Student: The site on this bacterial DUF1905 domain-containing protein mixes bulky tryptophans with charged side chains. How does a nanobody cover those rings without stranding a charge away from water?

The target is: MKEPGINYQFSAKVCHHSSSPEMPGWMLVLLPKKLSFEIRKLFKELEEGWGRMKVIAQIGKSEWRTAIWFDTKQGTYLLPIKAEIRKKEQIVKDQVVNIVIMINI

The starting nanobody is: QVQLVESGGGLVQAGGSLRLSCAASGYTSSIFAMGWFRQAPGKEREGVAAMFLPLGTTLYADSVKGRFTISRDKGKNTVYLQMDSLKPEDTATYYCAADVETRYEGAVTQWGQGTQVTVSS

The predicted pose of the binder on its target:
């Protein structure tokens, strides 16, 4: 018997972050802080490595396997949005996107 | 593909210091986080320290906090683990690791071959 996935829907602004000007930056969203806390409380045991949690993400018509990473300084999970998805969904910096994540691989 | 090469392990007396290096090469733009795990014989592999590259946030295991420092070279994909005030219980194989977004398999961890750190009394 397969367990059902748990879906979370949220909106977030797409941000560009780089730790230095010489390094490539990242396009990512921060999950809402309250949602991040609830997810971590329920699913912390599924975190791998340094706080990675496998998810299936959906924006618009695109669905892809990825992960969210808990950033303790921000107190939120981070979700990177890879270039392929940004191209397909015409996502740019500062755009607010609706995102669904499913926790259950 | 991403390749990780660690160096800097060795034998040191308790209270001493070592500095580990990990150089990443290949498709390094896909690396979201880099850091270190360790595994002692008969124990599970555990996370030691990490840096989230987009924001620069650092994480440490409670057992090493205040003694170990992770850092990186600007403009390079090399991270360092400065290990000070070493204790015999820090003895382990230390693995560099990178969390990588892949094109087809989602997020995966890439591992180095490991370097031995032995802390004697």
């Amino acid at each position: 018997m397969k367990e059902p996935g748990i879906n979370y829907q949220f909106s977030a602004k797409v941000c560009h972050h780089s730790s230095s000007p010489e390094m490539p930056g990242w396009m990512l969203v921060l999950l809402p802080k309250k949602l991040s806390f609830e997810i971590r409380k329920l699913f912390k045991e599924l975190e791998e490595g340094w706080g990675r949690m496998k998810v299936i993400a959906q924006i618009g018509k695109s669905e892809w396997r990825t992960a969210i990473w808990f950033d303790t300084k921000q107190g939120t999970y981070l979700l990177p949005i890879k270039a392929e998805i940004r191209k397909k969904e015409q996502i740019v910096k500062d755009q607010v996107v609706n995102i669904v994540i499913m926790i259950n691989i | 593909q991403v390749q990780l090469v660690e160096s800097g392990g060795g034998l040191v007396q308790a209270g001493g210091s070592l500095r580990l290096s990990c150089a990443a090469s290949g498709y390094t733009s896909s690396i979201f986080a880099m850091g270190w795990f360790r595994q002692a014989p008969g124990k599970e592999r555990e996370g030691v320290a990490a840096m989230f590259l987009p924001l620069g946030t650092t994480l440490y295991a409670d057992s090493v906090k205040g003694r170990f420092t992770i850092s990186r070279d600007k403009g390079k994909n090399t991270v360092y683990l400065q290990m000070d005030s070493l204790k015999p219980e820090d003895t382990a194989t230390y693995y560099c690791a990178a969390d990588v977004e892949t094109r087809y398999e989602g997020a995966v961890t890439q591992w180095g071959q490991g370097t031995q750190v032995t802390v004697s009394s």

Tutor: That is the problem each substitution faces. All structures and outcomes here are predictions, so real binding may differ. Numbering is sequential along each chain, with no antibody scheme, and each design builds on the incumbent, the best so far.

Student: What does valine 108 to aspartate do in CDR3?

Tutor: Expected binding is about unchanged, so the incumbent stays. Either side chain only grazes target Arg52, and no salt bridge forms. Elsewhere, CDR2 loses its backbone hydrogen bonds to target Ser19.

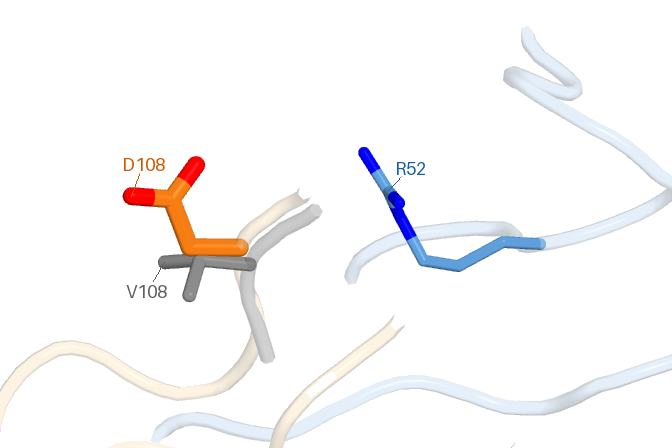
Valine 108 to aspartate near target Arg52, with the old side chain gray, the new one orange and target residues blue. Throughout, dashed lines are the polar contacts of just the one model drawn; the text counts only contacts that most of the models share.

Student: And aspartate 99 to tyrosine, also in CDR3?

Tutor: That is expected to be a much weaker binder. Asp99 forms a salt bridge with target Arg52, hydrogen-bonds to Trp69 and rests against Trp50. The tyrosine design has no reliable pose, plausibly because a bulky neutral ring cannot replace that charge pairing.

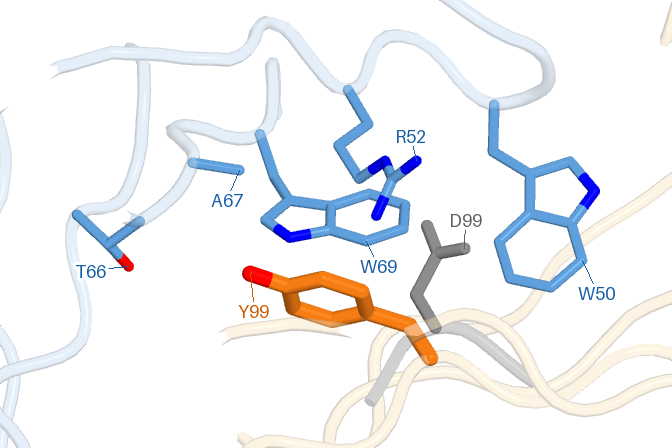
Aspartate 99 to tyrosine, with target Trp50, Arg52 and Trp69.

Student: What about alanine 107 to glutamine?

Tutor: A weaker binder is expected. Ala107 in CDR3 lies against target Trp69, where a longer, polar side chain may not fit, though the new placement is uncertain.

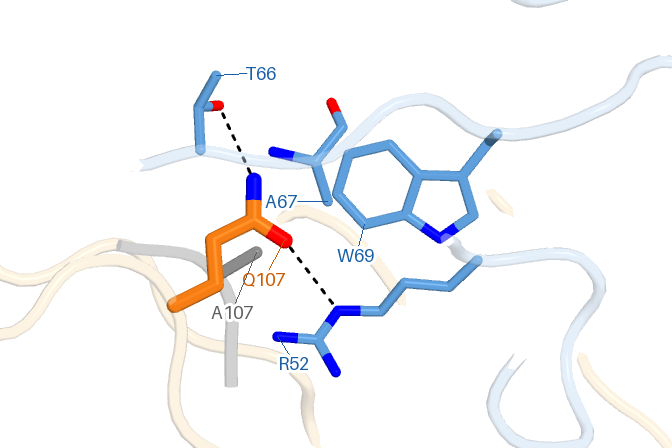
Alanine 107 to glutamine, with target Arg52 and Trp69.

Student: Suppose we combine glycine 35 to asparagine, glycine 56 to tyrosine, alanine 98 to valine and threonine 109 to serine.

Tutor: The combination is expected to bind more weakly. Originally, Gly35 and Ala98 skim target Trp50, Gly56 skims Ser19, and Thr109 hydrogen-bonds to Arg52. Added bulk could crowd the interface, but the pose is doubtful and no single substitution can be blamed.

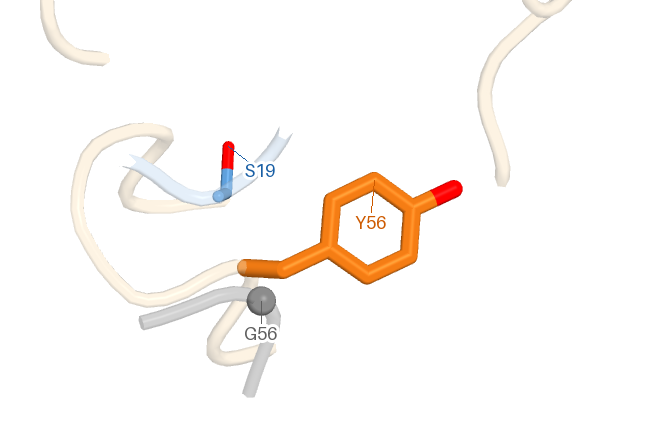
Glycine 56 to tyrosine, with target Ser19.

Student: And glycine 56 to tyrosine alone?

Tutor: This too is expected to be a weaker binder. The ring packs against target Ser19, but binder Leu53 and Pro54 lose their backbone hydrogen bonds to it. Those also vanish harmlessly in the Asp108 design, so the contacts do not fully explain the decline.

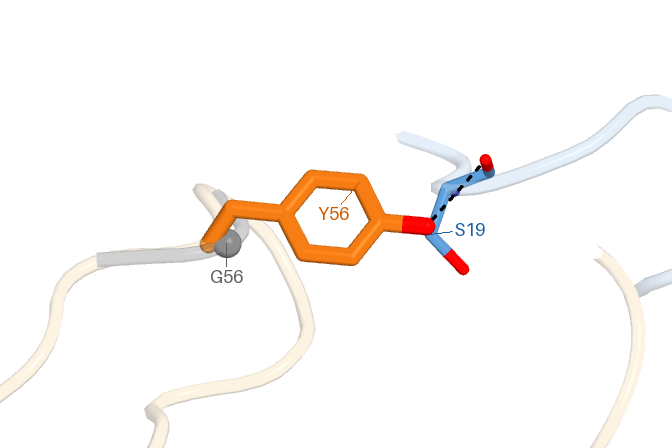
Glycine 56 to tyrosine on its own, beside target Ser19.

Student: How about phenylalanine 32 to histidine, alanine 50 to proline, aspartate 99 to asparagine and threonine 109 to aspartate?

Tutor: Expect a weaker binder, with no dependable pose. Phe32 in CDR1 normally covers target Trp26, Trp69, Leu78 and Pro80, while binder Ala50 meets target Trp50. Histidine is more polar, proline constrains the backbone, and both binder partners of target Arg52 change, so several causes are possible.

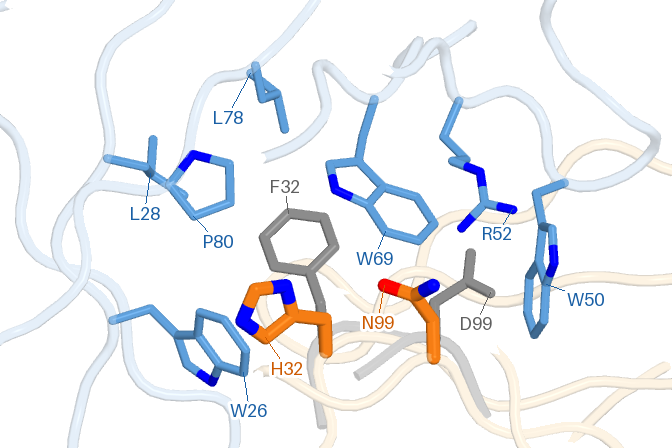
Phenylalanine 32 to histidine and aspartate 99 to asparagine, with target Trp26, Arg52 and Trp69.

Student: What of phenylalanine 52 to glutamate, leucine 53 to phenylalanine, proline 54 to arginine and alanine 97 to asparagine?

Tutor: The prediction is a far weaker binder. In the incumbent, Phe52 packs against target Trp69, Phe70 and Asp71, Pro54 against Trp26 and Leu28, and Ala97 against Trp50. Charges on these largely nonpolar surfaces are probably costly, though no trustworthy pose shows it.

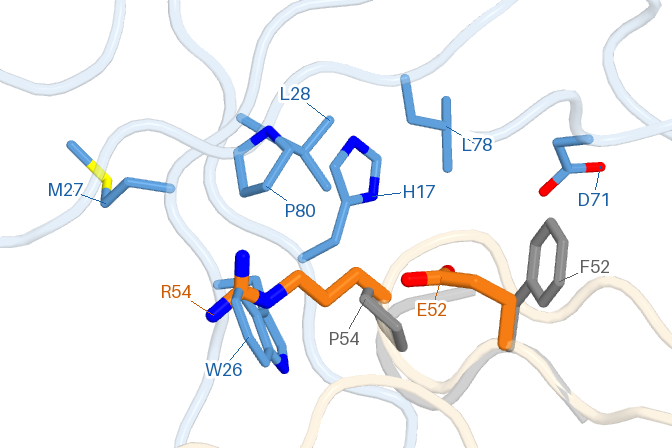
Proline 54 to arginine and phenylalanine 52 to glutamate, laid onto the earlier pose near target Trp26, Leu28 and Asp71.

Student: What happens with leucine 55 to glycine in CDR2?

Tutor: It is expected to be a stronger binder and becomes the incumbent. Leucine packs against target His17, Gln74 and Leu78, whereas glycine merely brushes His17, Ser18 and Ser19. The backbone-to-backbone hydrogen bond with target Ser19 moves from binder Pro54 to Leu53, so flexibility may let the loop settle differently.

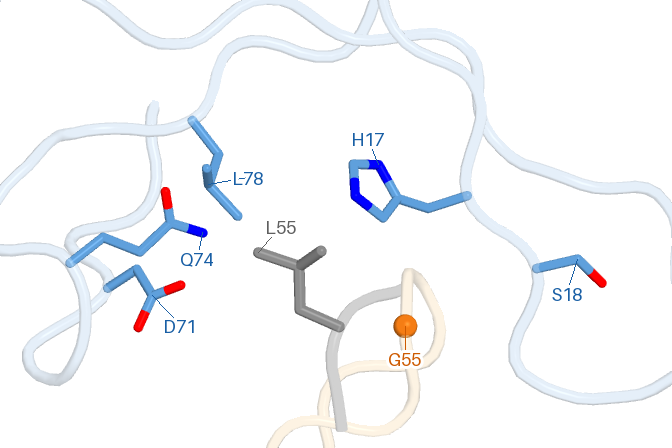
Leucine 55 to glycine, with target His17, Gln74 and Leu78.

Student: And aspartate 99 to glycine?

Tutor: Much weaker binding is expected, and the pose is unreliable. Since both glycine and tyrosine do poorly here, the likely common cause is losing the carboxylate that engages target Arg52 and Trp69.

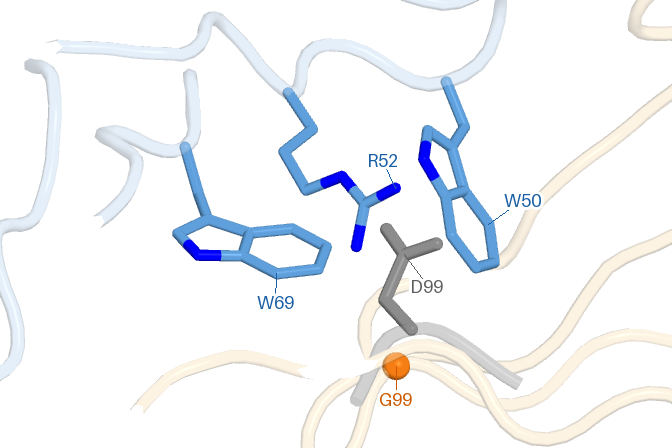
Aspartate 99 to glycine, with target Trp50, Arg52 and Trp69.

Student: What about serine 30 to aspartate in CDR1?

Tutor: We get a new incumbent, expected to be a stronger binder. Both residues make only glancing contact with target Trp26. Binder Pro54 gains packing against target His17, but the contacts offer no direct explanation.

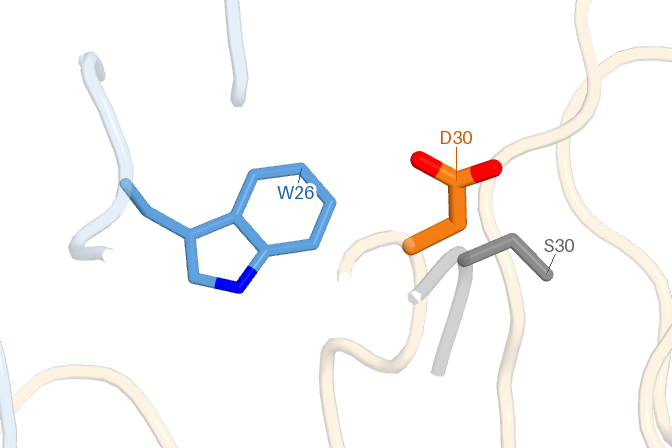
Serine 30 to aspartate, with target Trp26.

Student: And glutamate 101 to arginine in CDR3?

Tutor: This design is expected to be a far weaker binder. Glu101 hydrogen-bonds to target Thr66 and lies against Trp26, Trp69 and Pro80. The longer, oppositely charged arginine yields no convincing pose, so it may not fit with the loops as they stand.

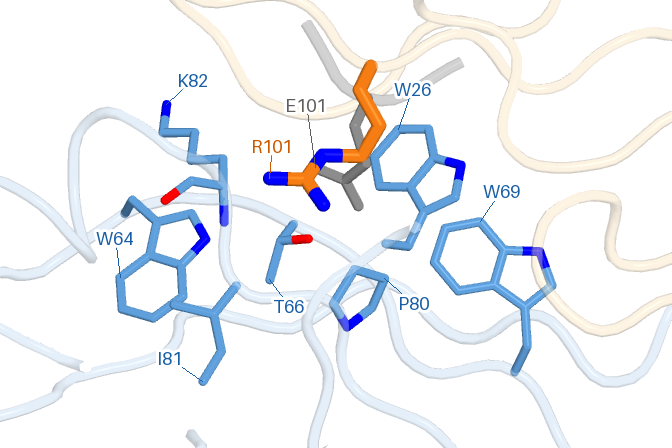
Glutamate 101 to arginine, with target Trp26, Thr66, Trp69 and Pro80.

Student: Take proline 54 to histidine, aspartate 99 to asparagine, threonine 102 to alanine and glycine 106 to leucine.

Tutor: Together they give a much weaker predicted binder, of uncertain placement. Pro54 ordinarily meets target His17, Trp26 and Leu28, the Thr102 backbone bonds to Lys82, and Gly106 skirts Arg65 and Thr66. Neutralizing Asp99 is a suspect, but is not isolated here.

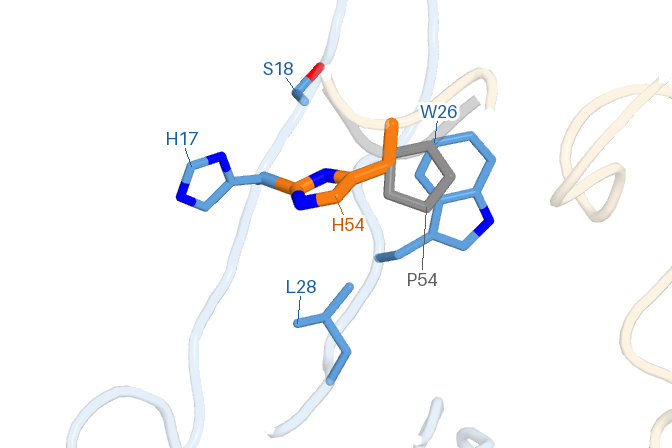
Proline 54 to histidine, with target His17, Trp26 and Leu28.

Student: What about phenylalanine 52 to arginine, proline 54 to serine, glycine 106 to tyrosine and alanine 107 to tyrosine?

Tutor: Binding is expected to be far weaker, and no clear pose emerges. CDR2 gives up nonpolar side chains facing target Trp69 and Trp26, while CDR3 must accommodate large rings near Thr66 and Trp69. Either could hurt.

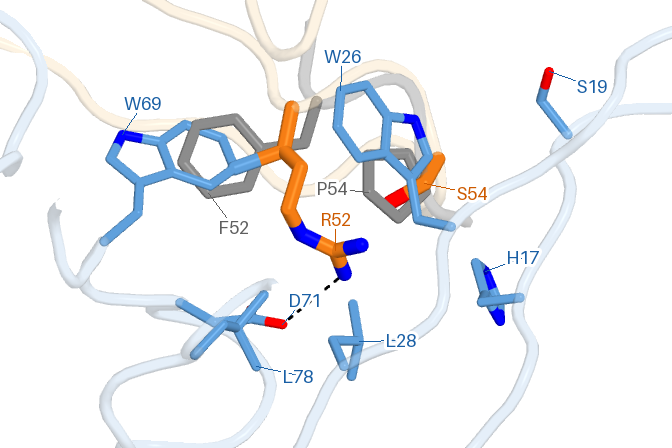
Phenylalanine 52 to arginine and proline 54 to serine, with target Trp26, Leu28 and Trp69.

Student: And glycine 35 to arginine, leucine 59 to phenylalanine, alanine 97 to serine and glutamate 105 to aspartate?

Tutor: A much weaker binder is the expectation. Gly35, Leu59 and Ala97 all border target Trp50, while Glu105 hardly reaches Arg65. Extra bulk and polarity around that tryptophan may be responsible, though the new contacts are unresolved.

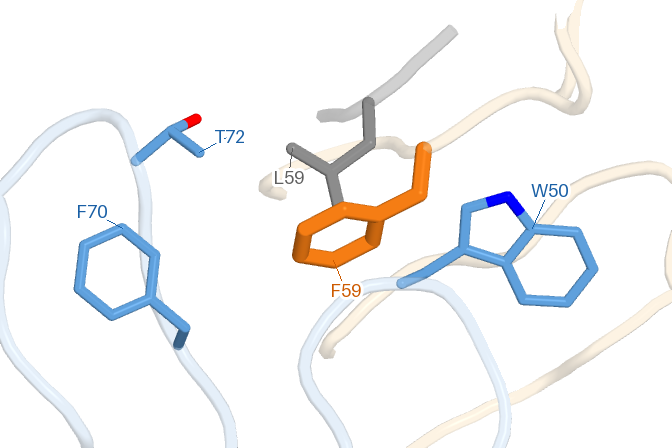
Leucine 59 to phenylalanine, with target Trp50, Phe70 and Thr72.

Student: How do phenylalanine 52 to isoleucine, proline 54 to isoleucine, glycine 55 to leucine and glutamate 101 to arginine fare?

Tutor: The result is expected to be a stronger binder, and takes over as incumbent. Ile52 keeps target Trp69 and trades Phe70 and Asp71 for Leu78. Ile54 retains His17 and Trp26 on the target, and the restored Leu55 touches only lightly. Arg101 preserves the hydrogen bond to target Thr66 and adds one to the Ala67 backbone, while binder Ala33 and Ala50 gain contact with Trp69. Arginine does badly alone, so the reshaped CDR2 may be what accommodates it.

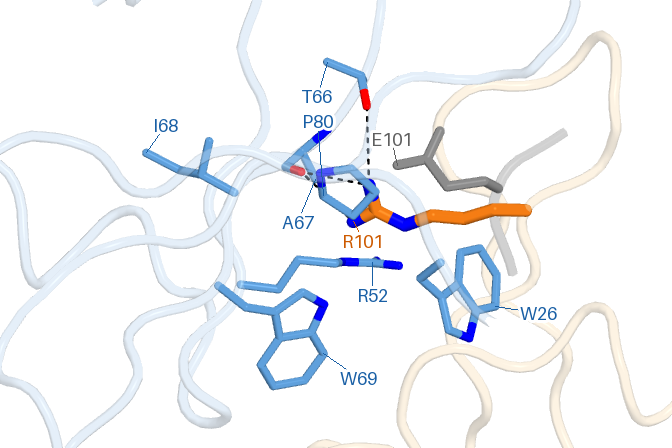
Glutamate 101 to arginine, with target Trp26, Thr66, Ala67 and Pro80.

Student: What if we then change isoleucine 52 to phenylalanine?

Tutor: That reversal is expected to make a far weaker binder, without a credible pose. Isoleucine fits against target Trp69 and Leu78. Phenylalanine serves in earlier incumbents, so its larger ring presumably conflicts with this particular arrangement.

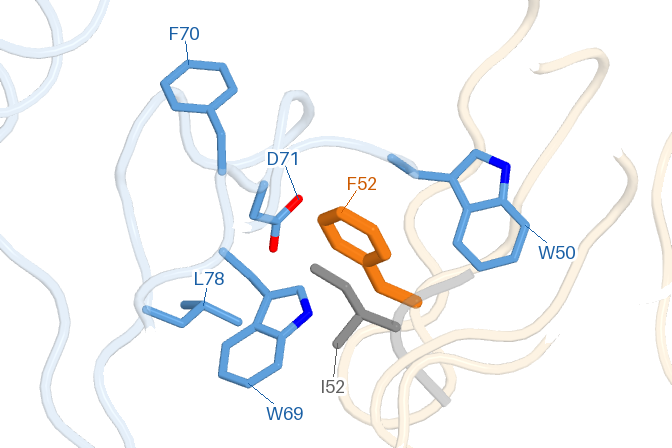
Isoleucine 52 to phenylalanine, with target Trp69 and Leu78.

Student: And phenylalanine 32 to lysine?

Tutor: Predicted binding is much weaker. Phe32 now nestles among target Trp26, Leu28, Trp69 and Pro80. Lysine cannot be placed with confidence, probably because it removes the ring and brings a charge into a hydrophobic patch.

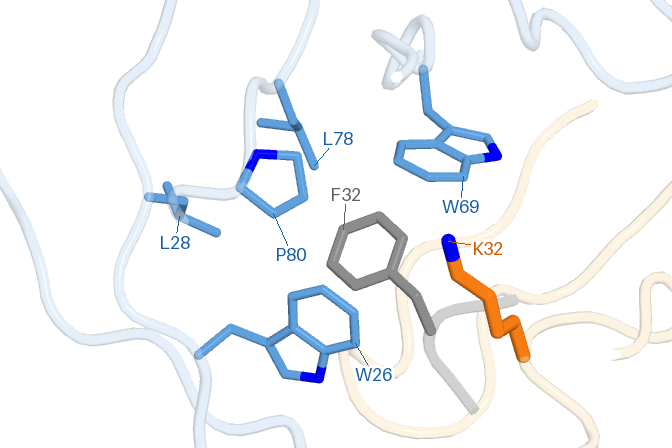
Phenylalanine 32 to lysine, with target Trp26, Leu28, Trp69 and Pro80.

Student: Consider alanine 50 to leucine, aspartate 99 to glutamate, glycine 106 to aspartate and threonine 109 to tyrosine.

Tutor: It is expected to be a much weaker binder, with an unsettled pose. Ala50 sits against target Trp50 and Trp69, the Gly106 backbone bonds to Thr66, and Asp99 and Thr109 hold Arg52. Every replacement is larger, so crowding might outweigh keeping the charge at 99.

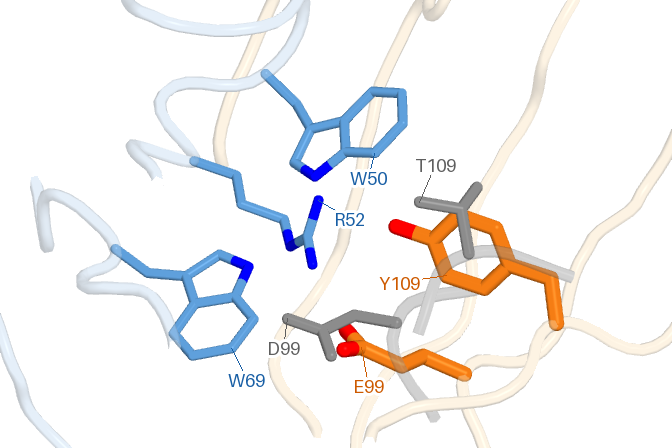
Aspartate 99 to glutamate and threonine 109 to tyrosine, with target Trp50, Arg52 and Trp69.

Student: What about phenylalanine 32 to tyrosine, aspartate 99 to asparagine, arginine 101 to serine and threonine 109 to isoleucine?

Tutor: A far weaker binder is expected, and the pose shifts. Tyr32 loses target Leu28. Asn99 still packs against target Trp69, but lacks that hydrogen bond and the Arg52 salt bridge. Ser101 no longer bonds to target Thr66 or Ala67, and Ile109 touches Arg52 without hydrogen bonding. The polar losses probably matter collectively.

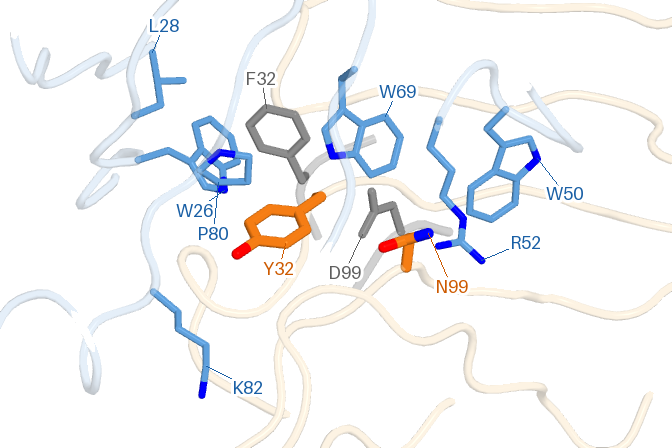
Phenylalanine 32 to tyrosine and aspartate 99 to asparagine, with target Trp26, Leu28, Arg52 and Trp69.

Student: Which design is best overall?

Tutor: The incumbent with Asp30, Ile52, Ile54 and Arg101, and leucine back at 55. It has a confidently predicted interface and is expected to be a much stronger binder than the start.

Its sequence is: QVQLVESGGGLVQAGGSLRLSCAASGYTSDIFAMGWFRQAPGKEREGVAAMILILGTTLYADSVKGRFTISRDKGKNTVYLQMDSLKPEDTATYYCAADVRTRYEGAVTQWGQGTQVTVSS

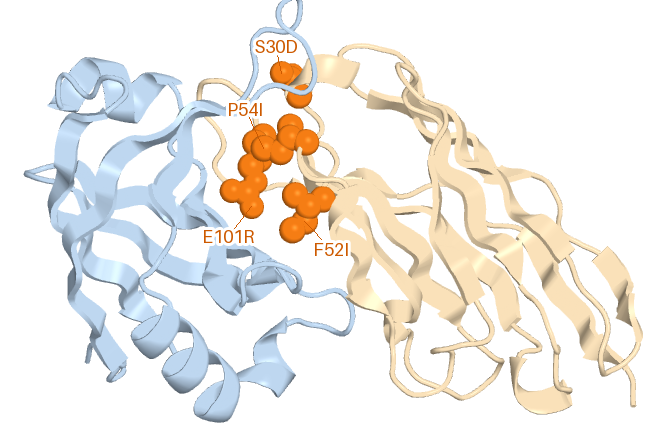
The final complex, with the target pale blue, the binder pale orange and side chains differing from the start as orange spheres.

Student: So what does this target want?

Tutor: The predictions favor nonpolar cover for its tryptophans: binder Phe32 over target Trp26 and Trp69, isoleucines at 52 and 54 beside them, and small alanines at 50 and 97 against target Trp50. They also favor Asp99 and Thr109 holding target Arg52, and Asp30 for unclear reasons. Arg101 bonds to target Thr66 and Ala67, but is favored only with the reshaped CDR2. They argue against removing the charge at binder position 99, putting a charge at 32, adding bulk at 56 or 107, and assuming that a substitution behaves the same in every design.